# Side-chain swaps in a nanobody against HypA

The target is the hydrogenase maturation factor HypA from Cyanobacteriota: MHETDMTKALIMTVRDWYDSQPEKLKIEKIHLMVGEFTCVEPVSLQFAFEVQTANTFLAGVELAIKNIPLIAYCHCCQKDYQPQIGQQYSCPTCRSPMEDIRSGRELKIDHIEYSLVS

The starting nanobody, numbered sequentially rather than by an antibody scheme: QVQLVESGGGSVQAGGSLRLSCAASGSTALVNIYGWFRQAPGKEREGVAALSRIAGSTYYANSVKGRFTVSLDNAKNTVYLQMNSLKPEDTALYYCAASFLLLFGGAYERDMDYWGQGTQVTVSA

A model of the two together, with the target as the first chain:
């Protein structure tokens, strides 16, 4: 479900972008940023994308995924830290629980590689 | 390379209404999330409302639910914030923001990729 919703949003966004282009083009590769805290398995997302695009204008397009680390901010210590599951995601200095996630929830298109069709 | 220009700010008495506009230009086709934020004097900037262009879903801060409505005119690339039943506490500089996020769970400043310069809203008692 999670990957299916993400793939649908991705395809719809790329469709809008494609339709907005002044010239006809062929999409080669989509570069996607995925945050660590989305709990998205990159291989599962790539398979969902391949299945959902098989009979579309995106058939055969490579989906390249860049992982973005989970970073939180501790208000008590006024510092960023990288939460660890073995530490229950708590601040390593004061043991405050994770409350303020600063990165790691991203799901964004970074850029699209394409060539012009003439 | 998205440019955002807010308008529609001004002064109004408590109980009144204002409609803010945010004209988006440039490479807007990859923008999925539009957000409204505000910053009152001496306070941190806070998320007020957000809208997903593709999914049509919306988010509202608890302090504005039922009073504010965010909407999008895709043909004009313009995002609106209808503010009704205004209170003095709504006095702030209001910012439009845009994000490439495909999905969202709220209006978070760190998620936004582009920002406008802001438009002042002043609500007098």
């Amino acid at each position: 479900m999670h990957e299916t919703d993400m793939t649908k949003a991705l395809i719809m966004t790329v469709r809008d972008w494609y339709d907005s282009q002044p010239e006809k083009l062929k999409i080669e590769k989509i570069h996607l940023m995925v945050g660590e805290f989305t709990c998205v398995e990159p291989v599962s997302l790539q398979f969902a994308f391949e299945v959902q695009t098989a009979n579309t204008f995106l058939a055969g397009v490579e989906l390249a995924i860049k992982n973005i680390p989970l970073i939180a901010y501790c208000h008590c210590c006024q510092k960023d830290y990288q939460p660890q599951i073995g530490q229950q995601y708590s601040c390593p200095t004061c043991r405050s629980p994770m409350e303020d996630i600063r990165s790691g929830r991203e799901l964004k298109i970074d850029h699209i590689e394409y060539s012009l069709v003439s | 390379q998205v440019q955002l220009v807010e308008s529609g700010g001004g002064s109004v008495q408590a109980g009144g209404s204002l409609r803010l506009s945010c004209a988006a230009s440039g490479s807007t086709a990859l923008v999925n999330i539009y957000g409204w934020f505000r910053q009152a004097p001496g306070k941190e900037r806070e998320g007020v409302a957000a809208l997903s262009r593709i999914a049509g879903s919306t988010y509202y801060a608890n302090s504005v639910k039922g009073r504010f409505t965010v909407s999008l005119d895709n043909a004009k690339n313009t995002v609106y914030l209808q503010m009704n039943s205004l209170k003095p506490e709504d006095t702030a500089l209001y910012y439009c923001a845009a994000s490439f996020l495909l999905l969202f769970g709220g209006a978070y400043e760190r998620d936004m990729d582009y920002w406008g310069q802001g438009t002042q809203v002043t609500v007098s008692a």

Every structure and binding outcome here is a computational prediction, not a measurement.

## R110W

The binder's R110, in CDR3, lies against the target's R102, positive beside positive. Is R110W predicted to be tolerated without loss of affinity?

Yes, with affinity about unchanged, and the starting sequence remains the working design. Tryptophan only grazes the target's D100, I101 and R102, and binder L101 loses touch with target L107. Relief from repulsion may be offset by poorer packing.

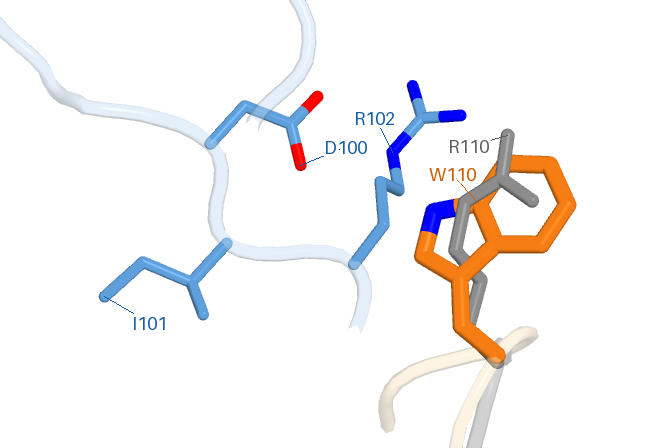
R110W beside target D100, I101 and R102, with the old side chain gray, the new one orange and target residues blue. The close-ups each come from a single predicted structure, whose polar contacts are dashed; some don't hold up in repeat predictions, and the text doesn't count them.

## A29N

In CDR1, the binder's A29 rests on W17 of a target helix. Before I order A29N, tell me: should we expect it to hurt binding?

Yes, predicted binding suffers, and we keep alanine. The variant yields no reliable complex to inspect, but a larger, polar amide may fit poorly against the tryptophan ring.

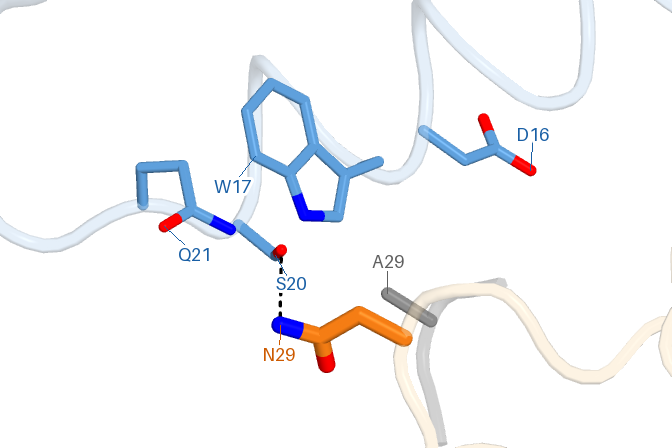
A29N near target D16, W17, S20 and Q21.

## L102F

The binder's L102, in CDR3, nestles among the target's A9, L10, T13, L107 and I109, and pairs backbones with L107. Would ordering L102F give me a better predicted binder?

No, a worse one, so leucine stays. No trustworthy binding mode emerges. The rigid ring is probably too bulky for this spot between helix and strand.

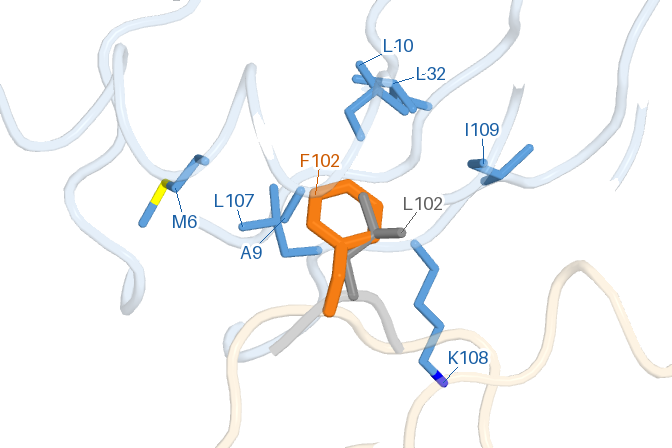
L102F among target residues including A9, L10, L107 and I109.

## S99A

The binder's S99, in CDR3, only brushes the target's K108. Does predicted affinity survive S99A?

No, it drops, and serine stays. The complex becomes uncertain, which so faint a contact does not explain. Perhaps the hydroxyl helps shape the binder's own loop.

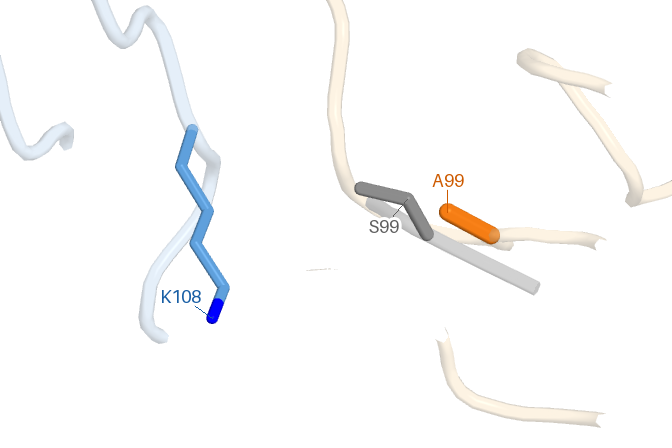
S99A near target K108.

## L30F

The binder's L30, in CDR1, leans on the target's W17. Before L30F goes on the order sheet, is it predicted to hurt binding?

No, it actually helps, and this variant becomes the working design. Phenylalanine keeps W17 and also reaches the target's I109 and I112, probably filling a hydrophobic patch more fully. Elsewhere, binder L103 meets target D5, and binder R110 and D111 form salt bridges with target D100 and R105, respectively.

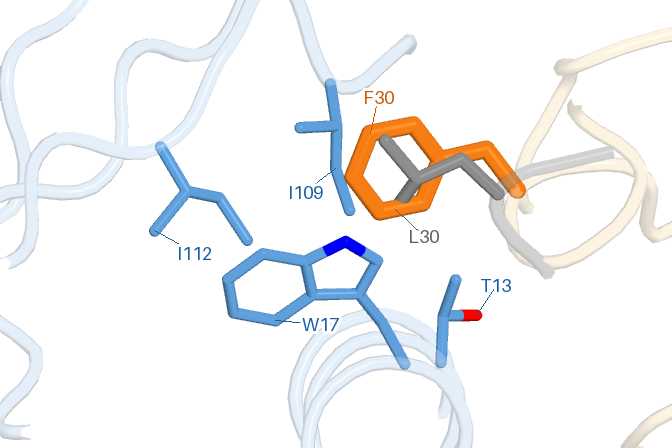
L30F with target T13, W17, I109 and I112.

## D111F

The binder's D111, in CDR3, now pairs with R105 in a target loop. Would D111F give me a better binder in the prediction?

No, a worse one, so we keep aspartate. The ring lies against the target's S103, R105 and E106. Binder Y108 gains a hydrogen bond to target R105, while binder L103 leaves target D5. Hydrophobic bulk seems a poor substitute for an acid beside this polar loop.

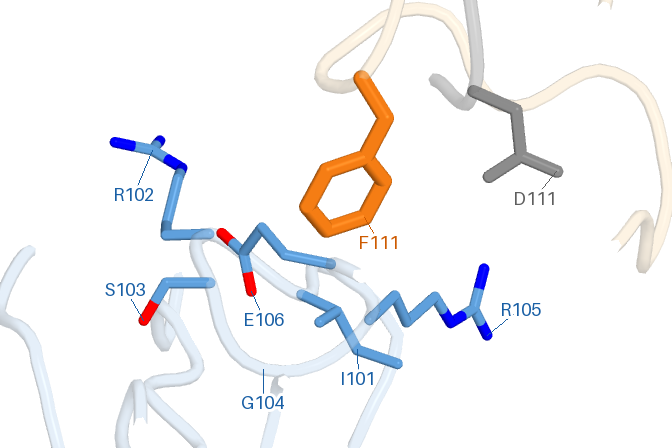
D111F beside the target loop from I101 to E106.

## F30H

The binder's F30 contacts the target's W17, I109 and I112. Is F30H tolerated without loss of predicted affinity?

No, the loss is large, and phenylalanine stays. The nanobody cannot be placed with confidence. Histidine is aromatic too, but smaller and more polar, which likely suits this greasy patch badly.

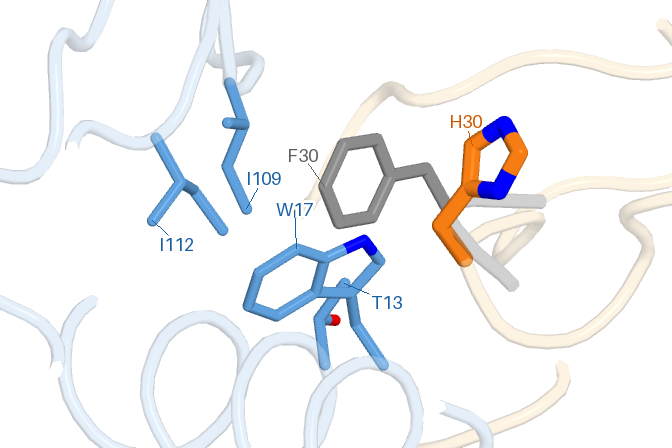
F30H with target T13, W17, I109 and I112.

## D111N

Return to the binder's D111 and its salt bridge with target R105. Before I order D111N, do you expect it to hurt binding?

Yes, predicted binding suffers, and aspartate stays. Asparagine merely skims the target's R105 and K108, and binder L103 again leaves target D5. Since the shape hardly changes, the missing negative charge is the likely cause.

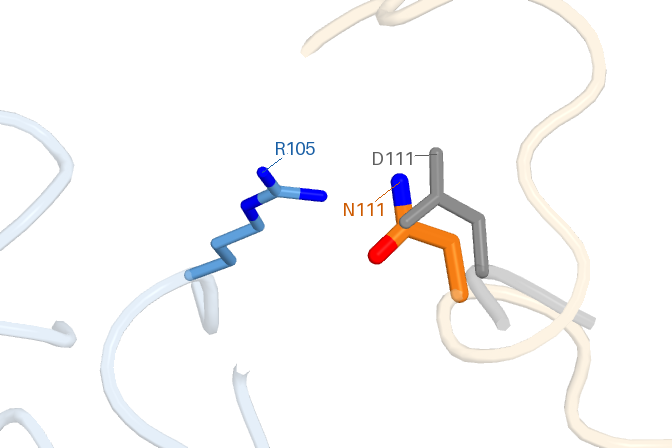
D111N near target R105.

## I54L

In CDR2, the binder's I54 sits against M12 of a target helix. Would ordering I54L give me a better predicted binder than I have now?

Yes, and the working design becomes L30F/I54L. Leucine touches the target's A9 as well as M12, although binder L102 loses target T13 and binder L103 loses target D5. Moving the branch one carbon outward may fit the helix surface better.

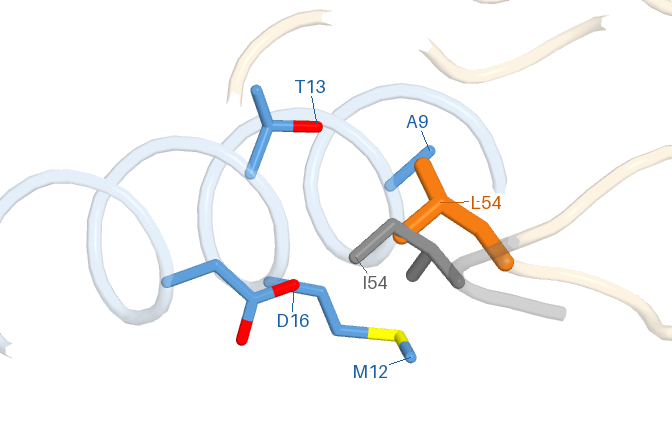
I54L with target A9, M12, T13 and D16.

## D113N

The binder's D113, in CDR3, forms a salt bridge with K108 on a target strand. Is D113N predicted to leave affinity intact?

No, it falls sharply, so aspartate stays. No dependable complex is found. An amide can hydrogen-bond to lysine but cannot balance its charge, suggesting that this ion pair matters.

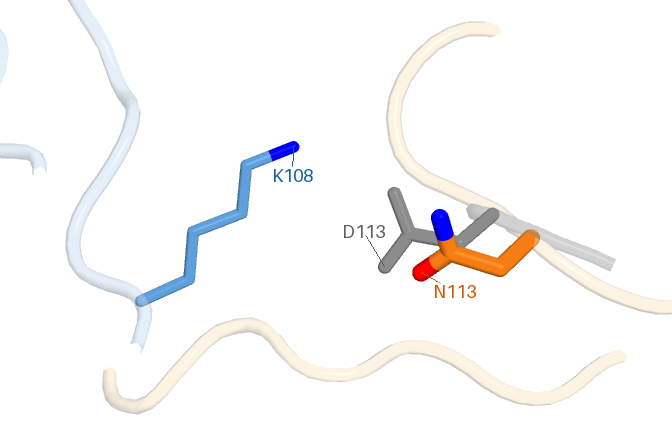
D113N near target K108.

## F30L

In the working design, binder F30 touches the target's T13, W17, I109 and I112. Before I order F30L, restoring the original residue, is it predicted to hurt binding?

Yes, badly, and we keep phenylalanine. The binding mode becomes uncertain, plausibly because leucine covers less of the patch. Yet leucine gave a defined complex at the start, so the cost may depend on binder L54 now being present.

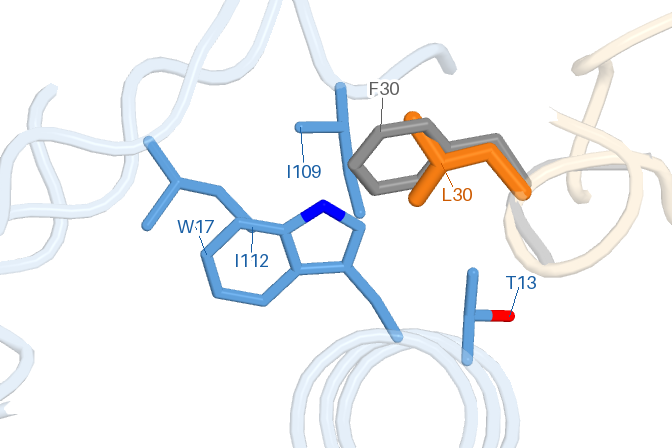
F30L with target T13, W17, I109 and I112.

## D111W

The binder's D111 still pairs with the target's R105. Would D111W buy me a better predicted binder?

No, a far worse one, and aspartate stays. The prediction settles on no convincing arrangement. Like phenylalanine and asparagine, tryptophan removes the charge, and its size may also crowd the loop.

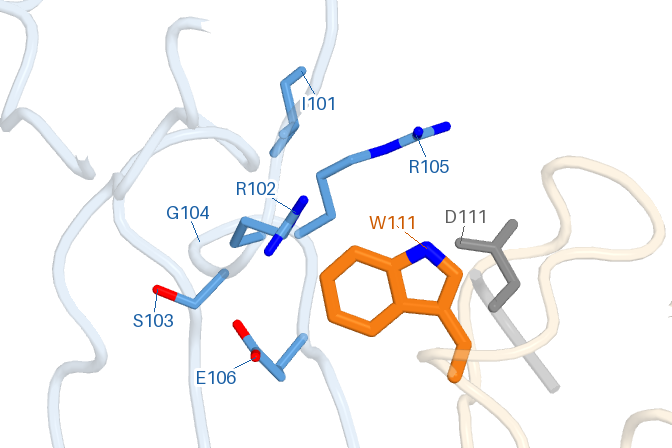
D111W beside the target loop from I101 to E106.

## L101N

The binder's L101, in CDR3, lies along the target's E106, L107 and K108, where a loop becomes a strand. Is L101N tolerated without loss of predicted affinity?

Yes, and it even improves greatly, making L30F/I54L/L101N the working design. Asparagine hydrogen-bonds to the backbone of target R105 and L107 while still touching K108. Binder L103 also gains target T38, and binder Y108 settles against target R105. The amide probably satisfies exposed backbone groups that leucine could only cover.

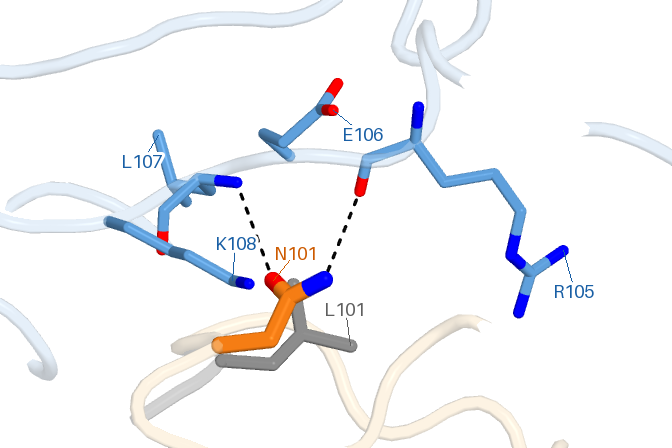
L101N with target R105, E106, L107 and K108.

## L103M

The binder's L103, in CDR3, contacts the target's M6, T38 and L107. Before I order L103M, tell me: does it hurt predicted binding?

No, it is essentially neutral, and the working design keeps leucine. Methionine holds the same partners and adds target M1, while binder N101 picks up target E106. Either hydrophobic chain seems adequate, and extra contacts need not bring a gain.

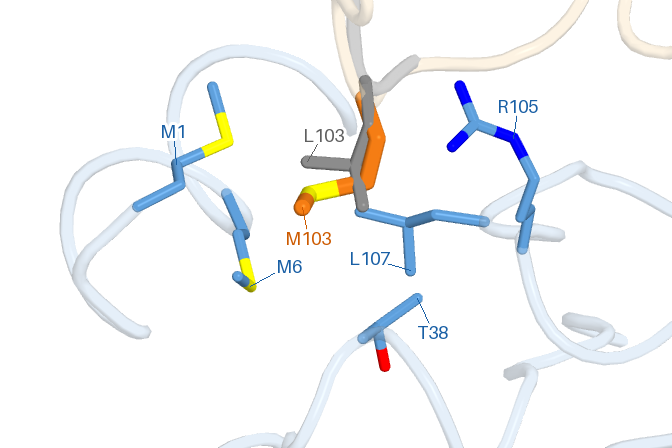
L103M with target residues including M1, M6, T38 and L107.

## R110Y

The binder's R110 now bridges to target D100 while lying against the like-charged R102. Would ordering R110Y give me a better predicted binder?

No, an equivalent one, so arginine stays. Tyrosine rests on target R102 and hydrogen-bonds to it, and binder N101 gains target E106. The bridge to D100 goes, as does that between binder D111 and target R105. Gains and losses may cancel, but this also cautions against attributing D111's value to its salt bridge alone.

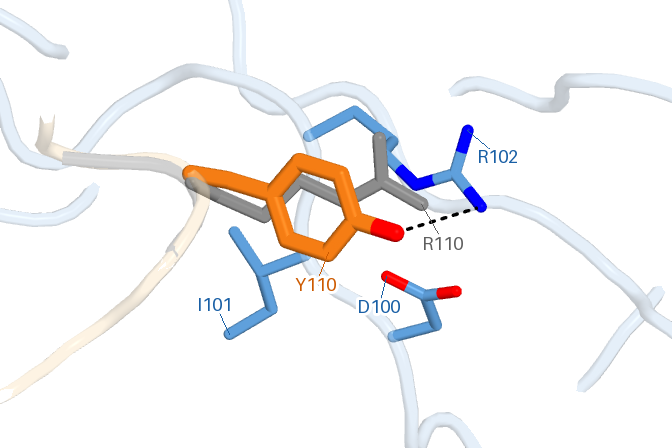
R110Y beside target D100, I101 and R102.

## N101I

The binder's N101 hydrogen-bonds to the backbone of target R105 and L107 and touches K108. Does predicted affinity withstand N101I?

No, it drops steeply, and asparagine stays. No credible complex results. Like leucine, isoleucine has no side-chain hydrogen bonds to offer, and its branch near the backbone may fit awkwardly too.

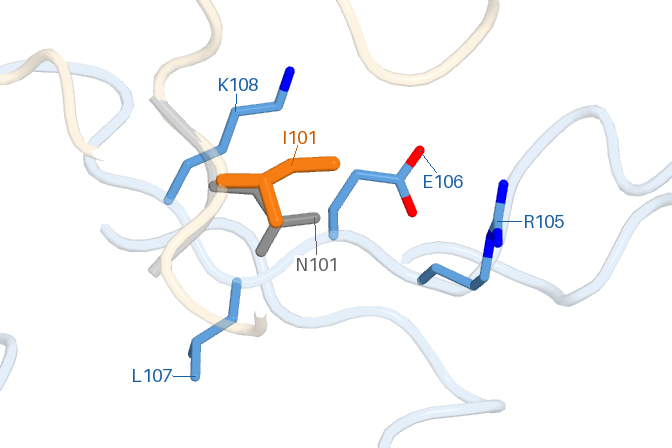
N101I with target R105, E106, L107 and K108.

## What the predictions favor against HypA

The best design overall is L30F/I54L/L101N, with a confidently modelled interface and far better predicted binding than the start: QVQLVESGGGSVQAGGSLRLSCAASGSTAFVNIYGWFRQAPGKEREGVAALSRLAGSTYYANSVKGRFTVSLDNAKNTVYLQMNSLKPEDTALYYCAASFNLLFGGAYERDMDYWGQGTQVTVSA

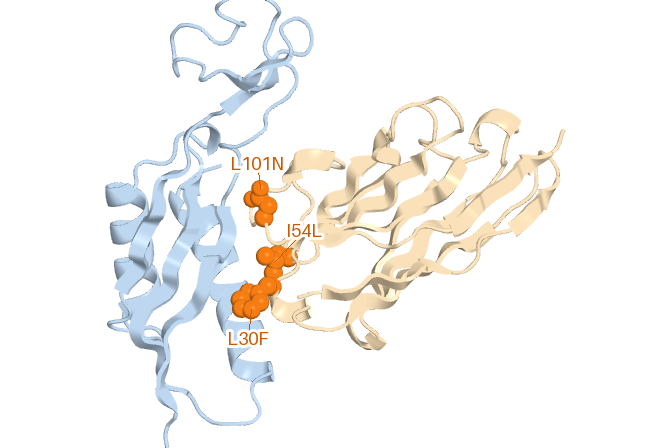
The final complex, with the target pale blue, the binder pale orange and the side chains changed from the start as orange spheres.

On the target's hydrophobic surface, the predictions favor closely fitted nonpolar side chains. Binder position 30 prefers phenylalanine against target W17, I109 and I112, with a small alanine at 29. Leucine suits binder position 54 against target A9 and M12, and position 102 against target A9, L10 and L107. Position 103 accepts leucine or methionine.

Along the target's loop and strand, they favor polar partners: asparagine at binder position 101 for the backbone of target R105 and L107, and aspartates at 111 and 113 facing target R105 and K108. Binder R53 pairs with target D16, though no swap tests it, and position 110 accepts arginine, tryptophan or tyrosine.

The changes to avoid in the binder, by these predictions, are asparagine at 29, histidine or leucine at 30, alanine at 99, a hydrophobic side chain at 101, a bulky ring at 102, and loss of the acid at 111 or 113.